# Fitting a helical minibinder to an addiction module component

How do you cover a greasy patch of protein without stranding polar groups away from water? That is the problem posed by this addiction module component from Betaproteobacteria, whose largely helical site mixes leucines, a methionine and aromatic rings with a few polar side chains.

Target sequence: MNITYPIPLDALVAEMVTLLDERQREEFEERAGIIEYDAKIPRAHAECLALLNVLYRQPEIFTAIK

Starting binder: SKIRKIIKKYKKKIKKLKRVVRKDFPDDKILQLFVKFLEYVIDIAEEAGPGNEEAILELLKELEKLIKPIRKYIKKKKAKKQ

The 82-residue binder meets the site with its second and third helices. Each mutant alters the binder and is compared with the parent, the best design so far. All structures and binding effects here are computed, not measured.

## 1. Y40K

Is Y40K predicted to let the binder engage the target more strongly?

Result: No, about as strongly, so the parent stays. On helix 2, Y40 lies against the target's D10, V13 and C48. Lysine trades V13 for L12 and forms a salt bridge with D10, which may offset losing the ring.

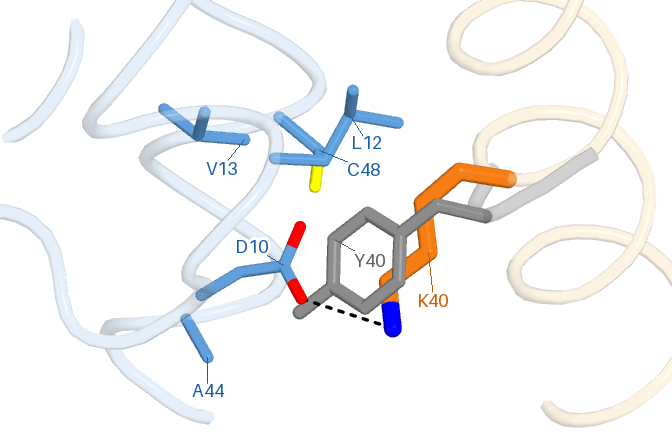
Y40K beside target D10, L12, V13 and C48, with the old side chain gray, the new one orange and target residues blue. Only one of the repeated predictions is pictured each time, with dashes for its possible hydrogen bonds; the text counts only contacts that most of the models share.

## 2. K36L+F37Y

Is the K36L+F37Y mutant predicted to bind more tightly than the parent?

Result: No, far more weakly, and it has no reliable modelled pose. In the parent, K36 touches target L12, while F37 nestles among target M16, C48, L51, L52 and L55. A hydroxyl may suit that greasy pocket poorly, but the two mutations cannot be separated.

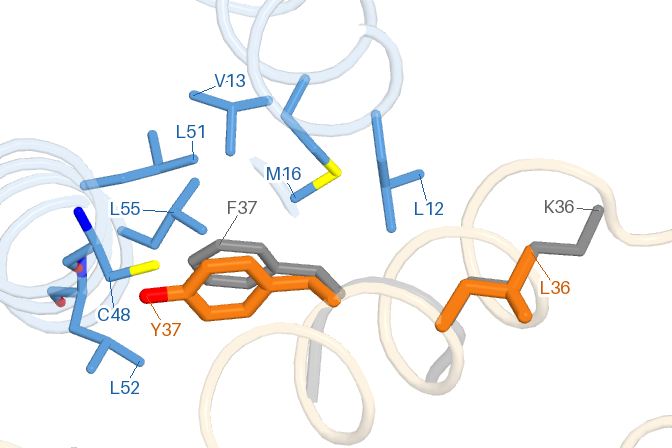
K36L+F37Y laid onto the parent's pose, near target L12, M16, C48 and L52.

## 3. E62Q

Is E62Q expected to enhance or reduce affinity?

Result: It is expected to enhance it greatly, and this mutant becomes the parent. On helix 3, glutamate lies against target L49 and L52; glutamine contacts L52 and Y56. A neutral amide probably costs less to shield from water beside these leucines than a charged carboxylate.

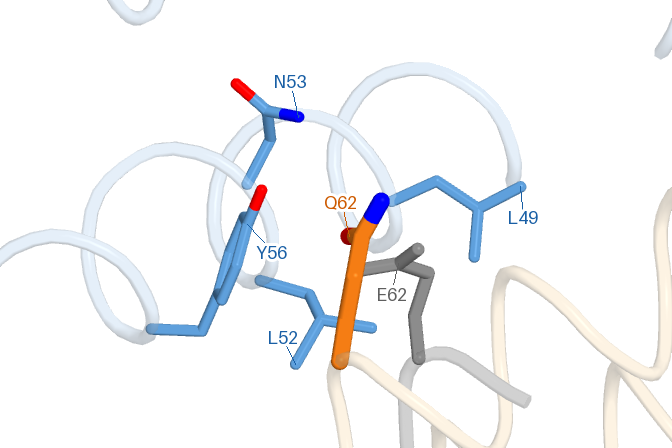
E62Q with target L49, L52, N53 and Y56.

## 4. L66P

Will L66P strengthen the binder's predicted hold on the target?

Result: No, it weakens it greatly. L66 rests on target L55, whereas the proline mutant cannot be placed with confidence. Proline lacks a backbone NH and probably disrupts helix 3.

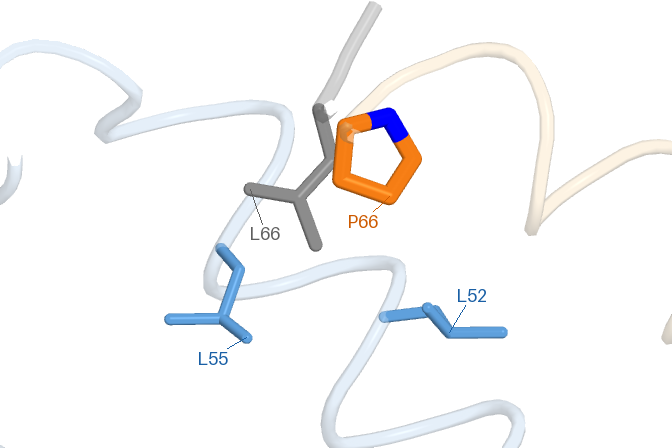
L66P with target L52 and L55.

## 5. K36W

Does K36W bind more tightly than the parent in the model?

Result: No, predicted binding is far weaker. Lysine's slender chain leans on target L12, but tryptophan leaves the pose uncertain. Its rigid double ring may be too bulky here.

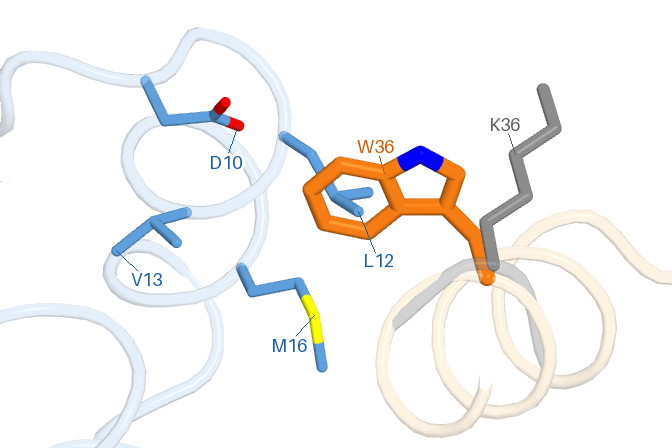
K36W laid onto the parent's pose, near target D10, L12, V13 and M16.

## 6. L63V

Should we expect L63V to raise or lower affinity?

Result: It is expected to lower it. On helix 3, L63 only grazes target L52, and valine actually packs against it, so contacts do not explain the loss. Valine's lower helix propensity may contribute.

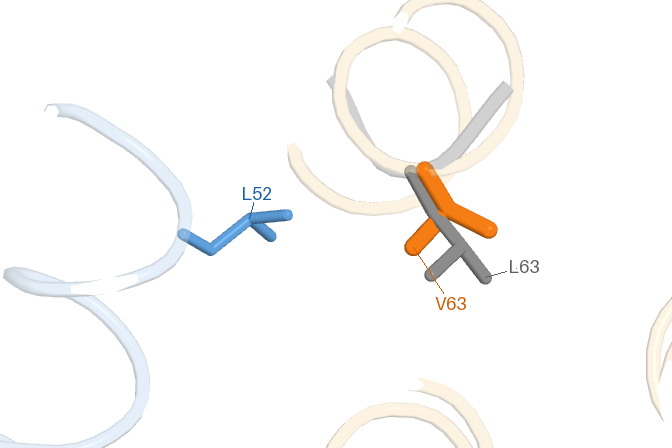
L63V beside target L52.

## 7. Y40W

Is Y40W predicted to make the binder engage more strongly?

Result: No, far less strongly, with no dependable pose. Tyrosine fits against target D10, V13 and C48, and lysine is tolerated in its place, so the broader indole may simply lack room.

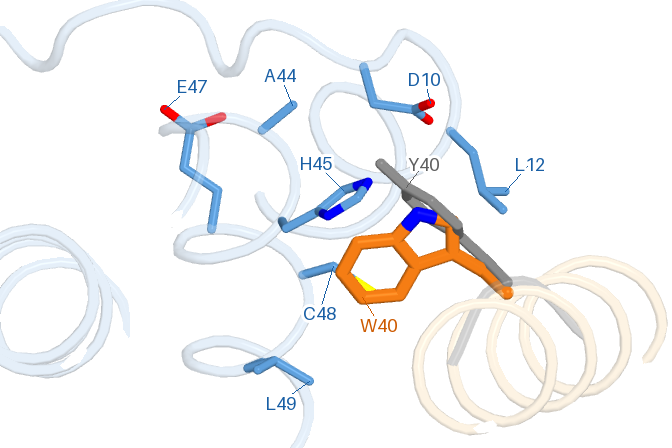
Y40W laid onto the parent's pose, near target D10, L12, H45 and C48.

## 8. E47H

Is predicted binding tighter with E47H than with the parent?

Result: No, it is far weaker. On helix 2, E47 just brushes target H45, and histidine makes no lasting target contact. So small a change in contacts cannot explain the drop; the lost negative charge might matter.

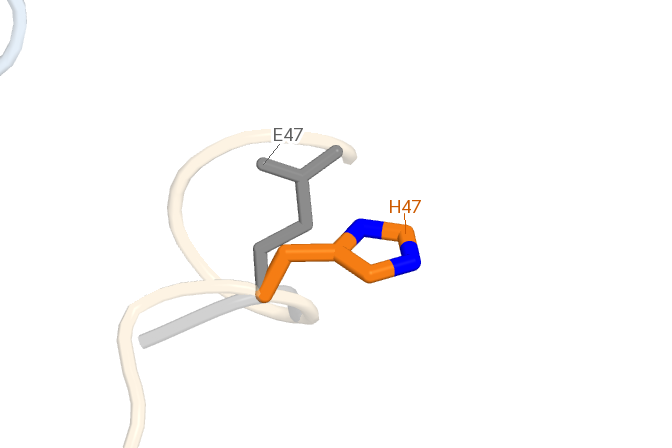
E47H with the parent laid onto the new pose, and no target residue close enough to be drawn.

## 9. L31G+F34M

Is L31G+F34M expected to enhance or reduce affinity?

Result: It is expected to reduce it sharply. Glycine gives up L31's contact with target F62. Methionine keeps F34's contacts with target L55 and F62 but loses M16 and L19. Thinner packing and a floppier helix 2 are both plausible causes, and neither mutation can be singled out.

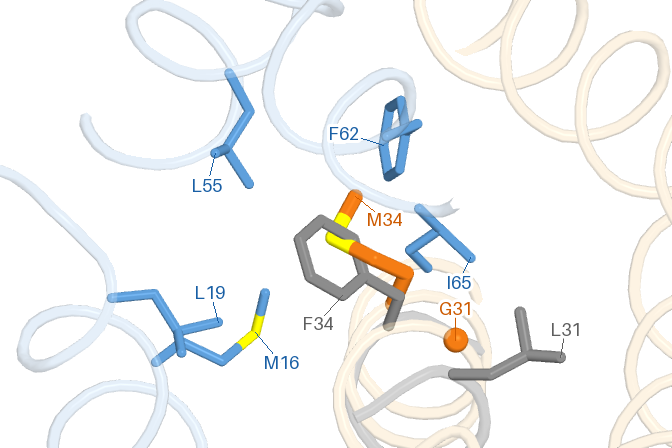
L31G+F34M with target M16, L19, L55 and F62.

## 10. K36Y

Will K36Y let the binder grip the modelled target more strongly?

Result: No, far less strongly. Tyrosine touches target L12 just as lysine does, while binder L31 slips off target F62. As with tryptophan, a rigid ring here may disturb how helix 2 settles.

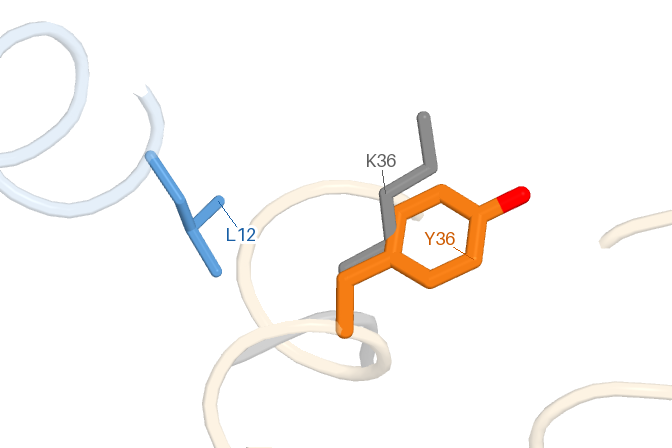
K36Y beside target L12.

## 11. P69I

Is the P69I mutant predicted to bind more tightly than the parent?

Result: Yes, and it becomes the parent. Proline touches only target P59; isoleucine reaches Y56 and F62 too, and binder L66 regains target L52. Longer reach and the removal of a proline from helix 3 could both help.

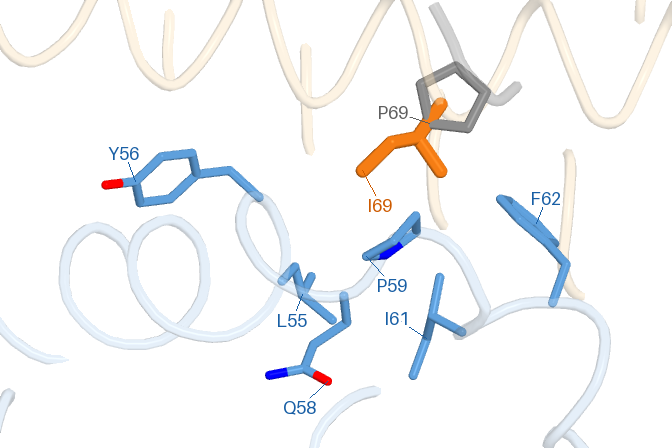
P69I with target Y56, P59 and F62.

## 12. Y73L

Is Y73L expected to increase or decrease affinity?

Result: It is expected to decrease it. Both side chains contact target F62 from helix 3, but leucine cannot pair ring with ring, which may be the cost. Nearby packing also shifts: binder L66 gains target F62 while binder L31 loses it.

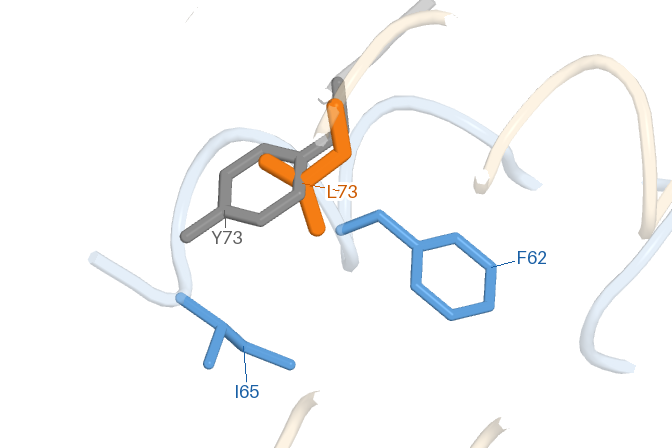
Y73L with target F62 and I65.

## 13. A48L+A55L

Is A48L+A55L predicted to let the binder engage more strongly?

Result: Yes, and both mutations pass into the parent. Neither alanine holds a steady target contact. The binder's new L55, on helix 3, packs against target L49, while its L48, on helix 2, skims target I41. Extra nonpolar coverage probably helps, though each mutation's share is unknown.

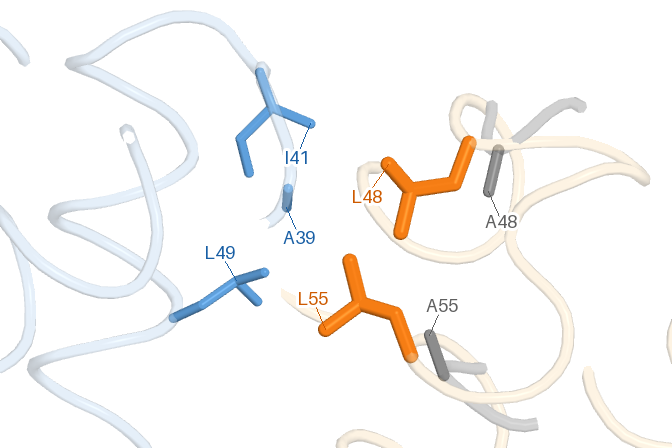
A48L+A55L with target A39, I41 and L49.

## 14. L66Y

Does L66Y bind more tightly than the parent in the prediction?

Result: No, modelled binding is weaker. Leucine contacts target L52 and L55; tyrosine leaves L52 and spans L55, Y56 and F62. Elsewhere, binder D28 gains a salt bridge with target K66, but binder I30, F34 and K36 each lose a contact. The larger ring seems to shift a good fit.

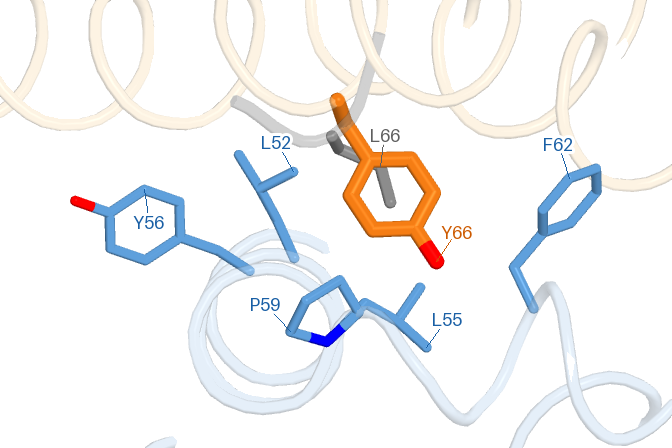
L66Y with target L52, L55, Y56 and F62.

## 15. K36R

Is K36R expected to enhance or reduce affinity?

Result: It is expected to do neither, so lysine stays. Arginine keeps the contact with target L12, consistent with this position accepting a long, flexible chain.

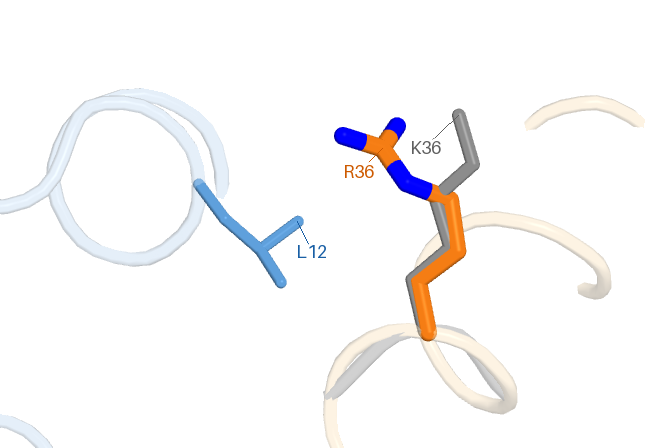
K36R beside target L12.

## 16. F37E

Will F37E strengthen predicted engagement with the target?

Result: No, it weakens it greatly, and the binder adopts a different pose. Phenylalanine fills the pocket of target M16, C48, L51, L52 and L55. Glutamate instead hydrogen-bonds to target H45 and touches L49, L52 and I61. Burying a charge in the original pocket is probably too costly.

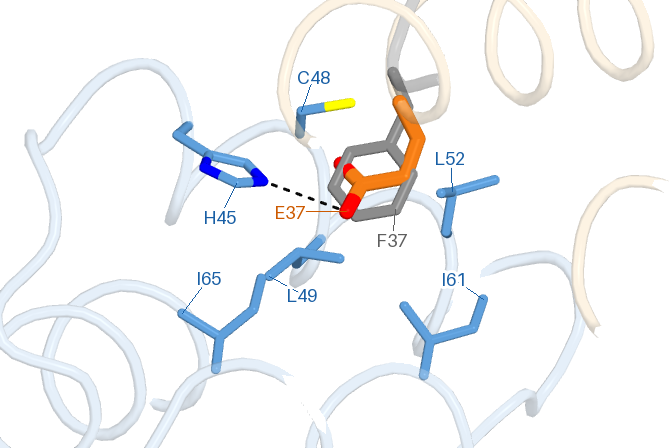
F37E with the parent laid onto the new pose, near target H45, L49, L52 and I61.

## 17. K36M+I44T

Is K36M+I44T predicted to bind more tightly than the parent?

Result: No, predicted binding is essentially unchanged, and the parent stays. Methionine keeps lysine's contact with target L12, hinting that flexibility matters more than charge. Threonine retains I44's contacts with target H45 and C48 but loses L49, while binder V41 and L48 gain packing. Opposing effects could be cancelling.

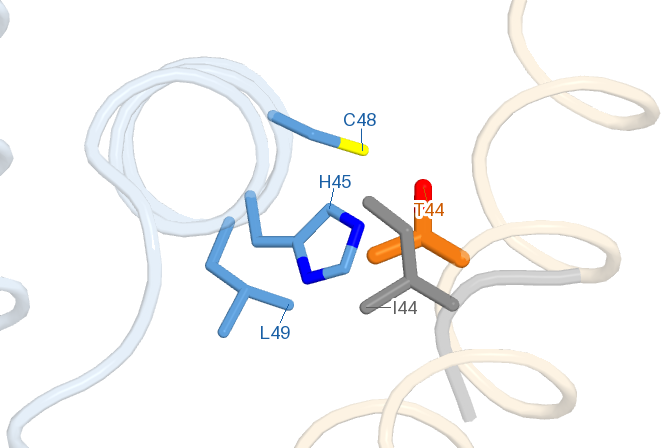
The I44T mutation of this pair, with target H45, C48 and L49.

## 18. I69Q

Should I69Q be expected to raise or lower affinity?

Result: It is expected to do neither, so isoleucine stays. Glutamine swaps packing on target Y56, P59 and F62 for a contact with I61 and hydrogen bonds to the backbone of Y56 and Q58. Apparently a polar group serves equally well here when it finds partners.

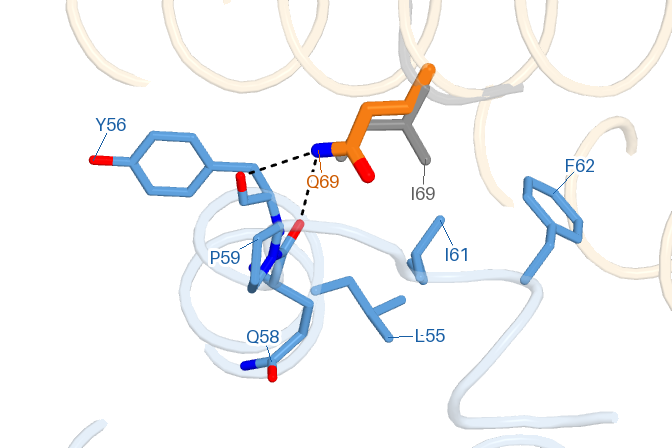
I69Q with target Y56, Q58, P59 and I61.

## 19. E47D

Is E47D predicted to make the binder engage more strongly?

Result: No, about as strongly, and the parent stays. Aspartate, like histidine, loses the faint contact with target H45, but it keeps the negative charge. That suggests charge matters more than this contact.

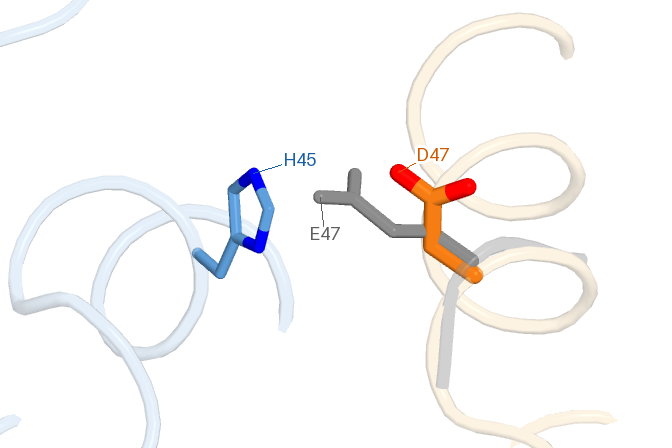
E47D near target H45.

## The overall best design

The best design carries A48L+A55L+E62Q+P69I. It has a confidently modelled interface and is predicted to bind far better than the start.

Final binder: SKIRKIIKKYKKKIKKLKRVVRKDFPDDKILQLFVKFLEYVIDIAEELGPGNEELILELLKQLEKLIKIIRKYIKKKKAKKQ

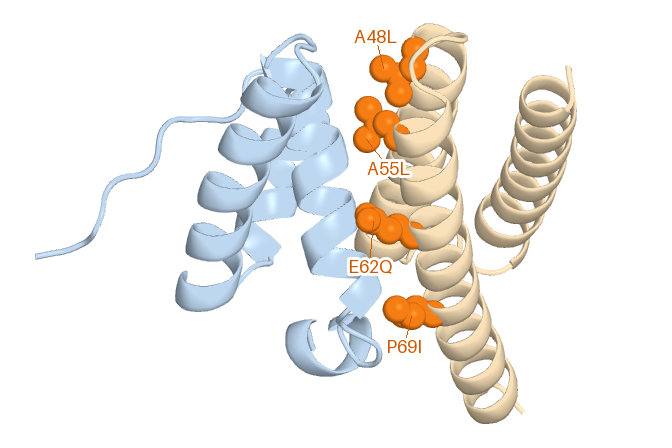
The final complex, with the target pale blue, the binder pale orange and the side chains that differ from the start as orange spheres.

## What this target wants

The predictions favor a nonpolar core carried by two unbroken helices. Binder F34 and F37 cover the target surface around M16 and L55, binder L66 sits on target L52 and L55, and binder L31 and Y73 meet target F62.

Around that core, they favor neutral glutamine over glutamate at binder position 62, isoleucine or glutamine at 69, leucine at 63, and leucines at 48 and 55 together. Position 36 accepts a flexible, unbranched chain, 40 takes tyrosine or lysine, and 47 does best with an acid.

They disfavor charge at binder position 37, aromatic rings at 36 and 66, tryptophan at 40, proline at 66 or 69, and trimming 31 and 34 together.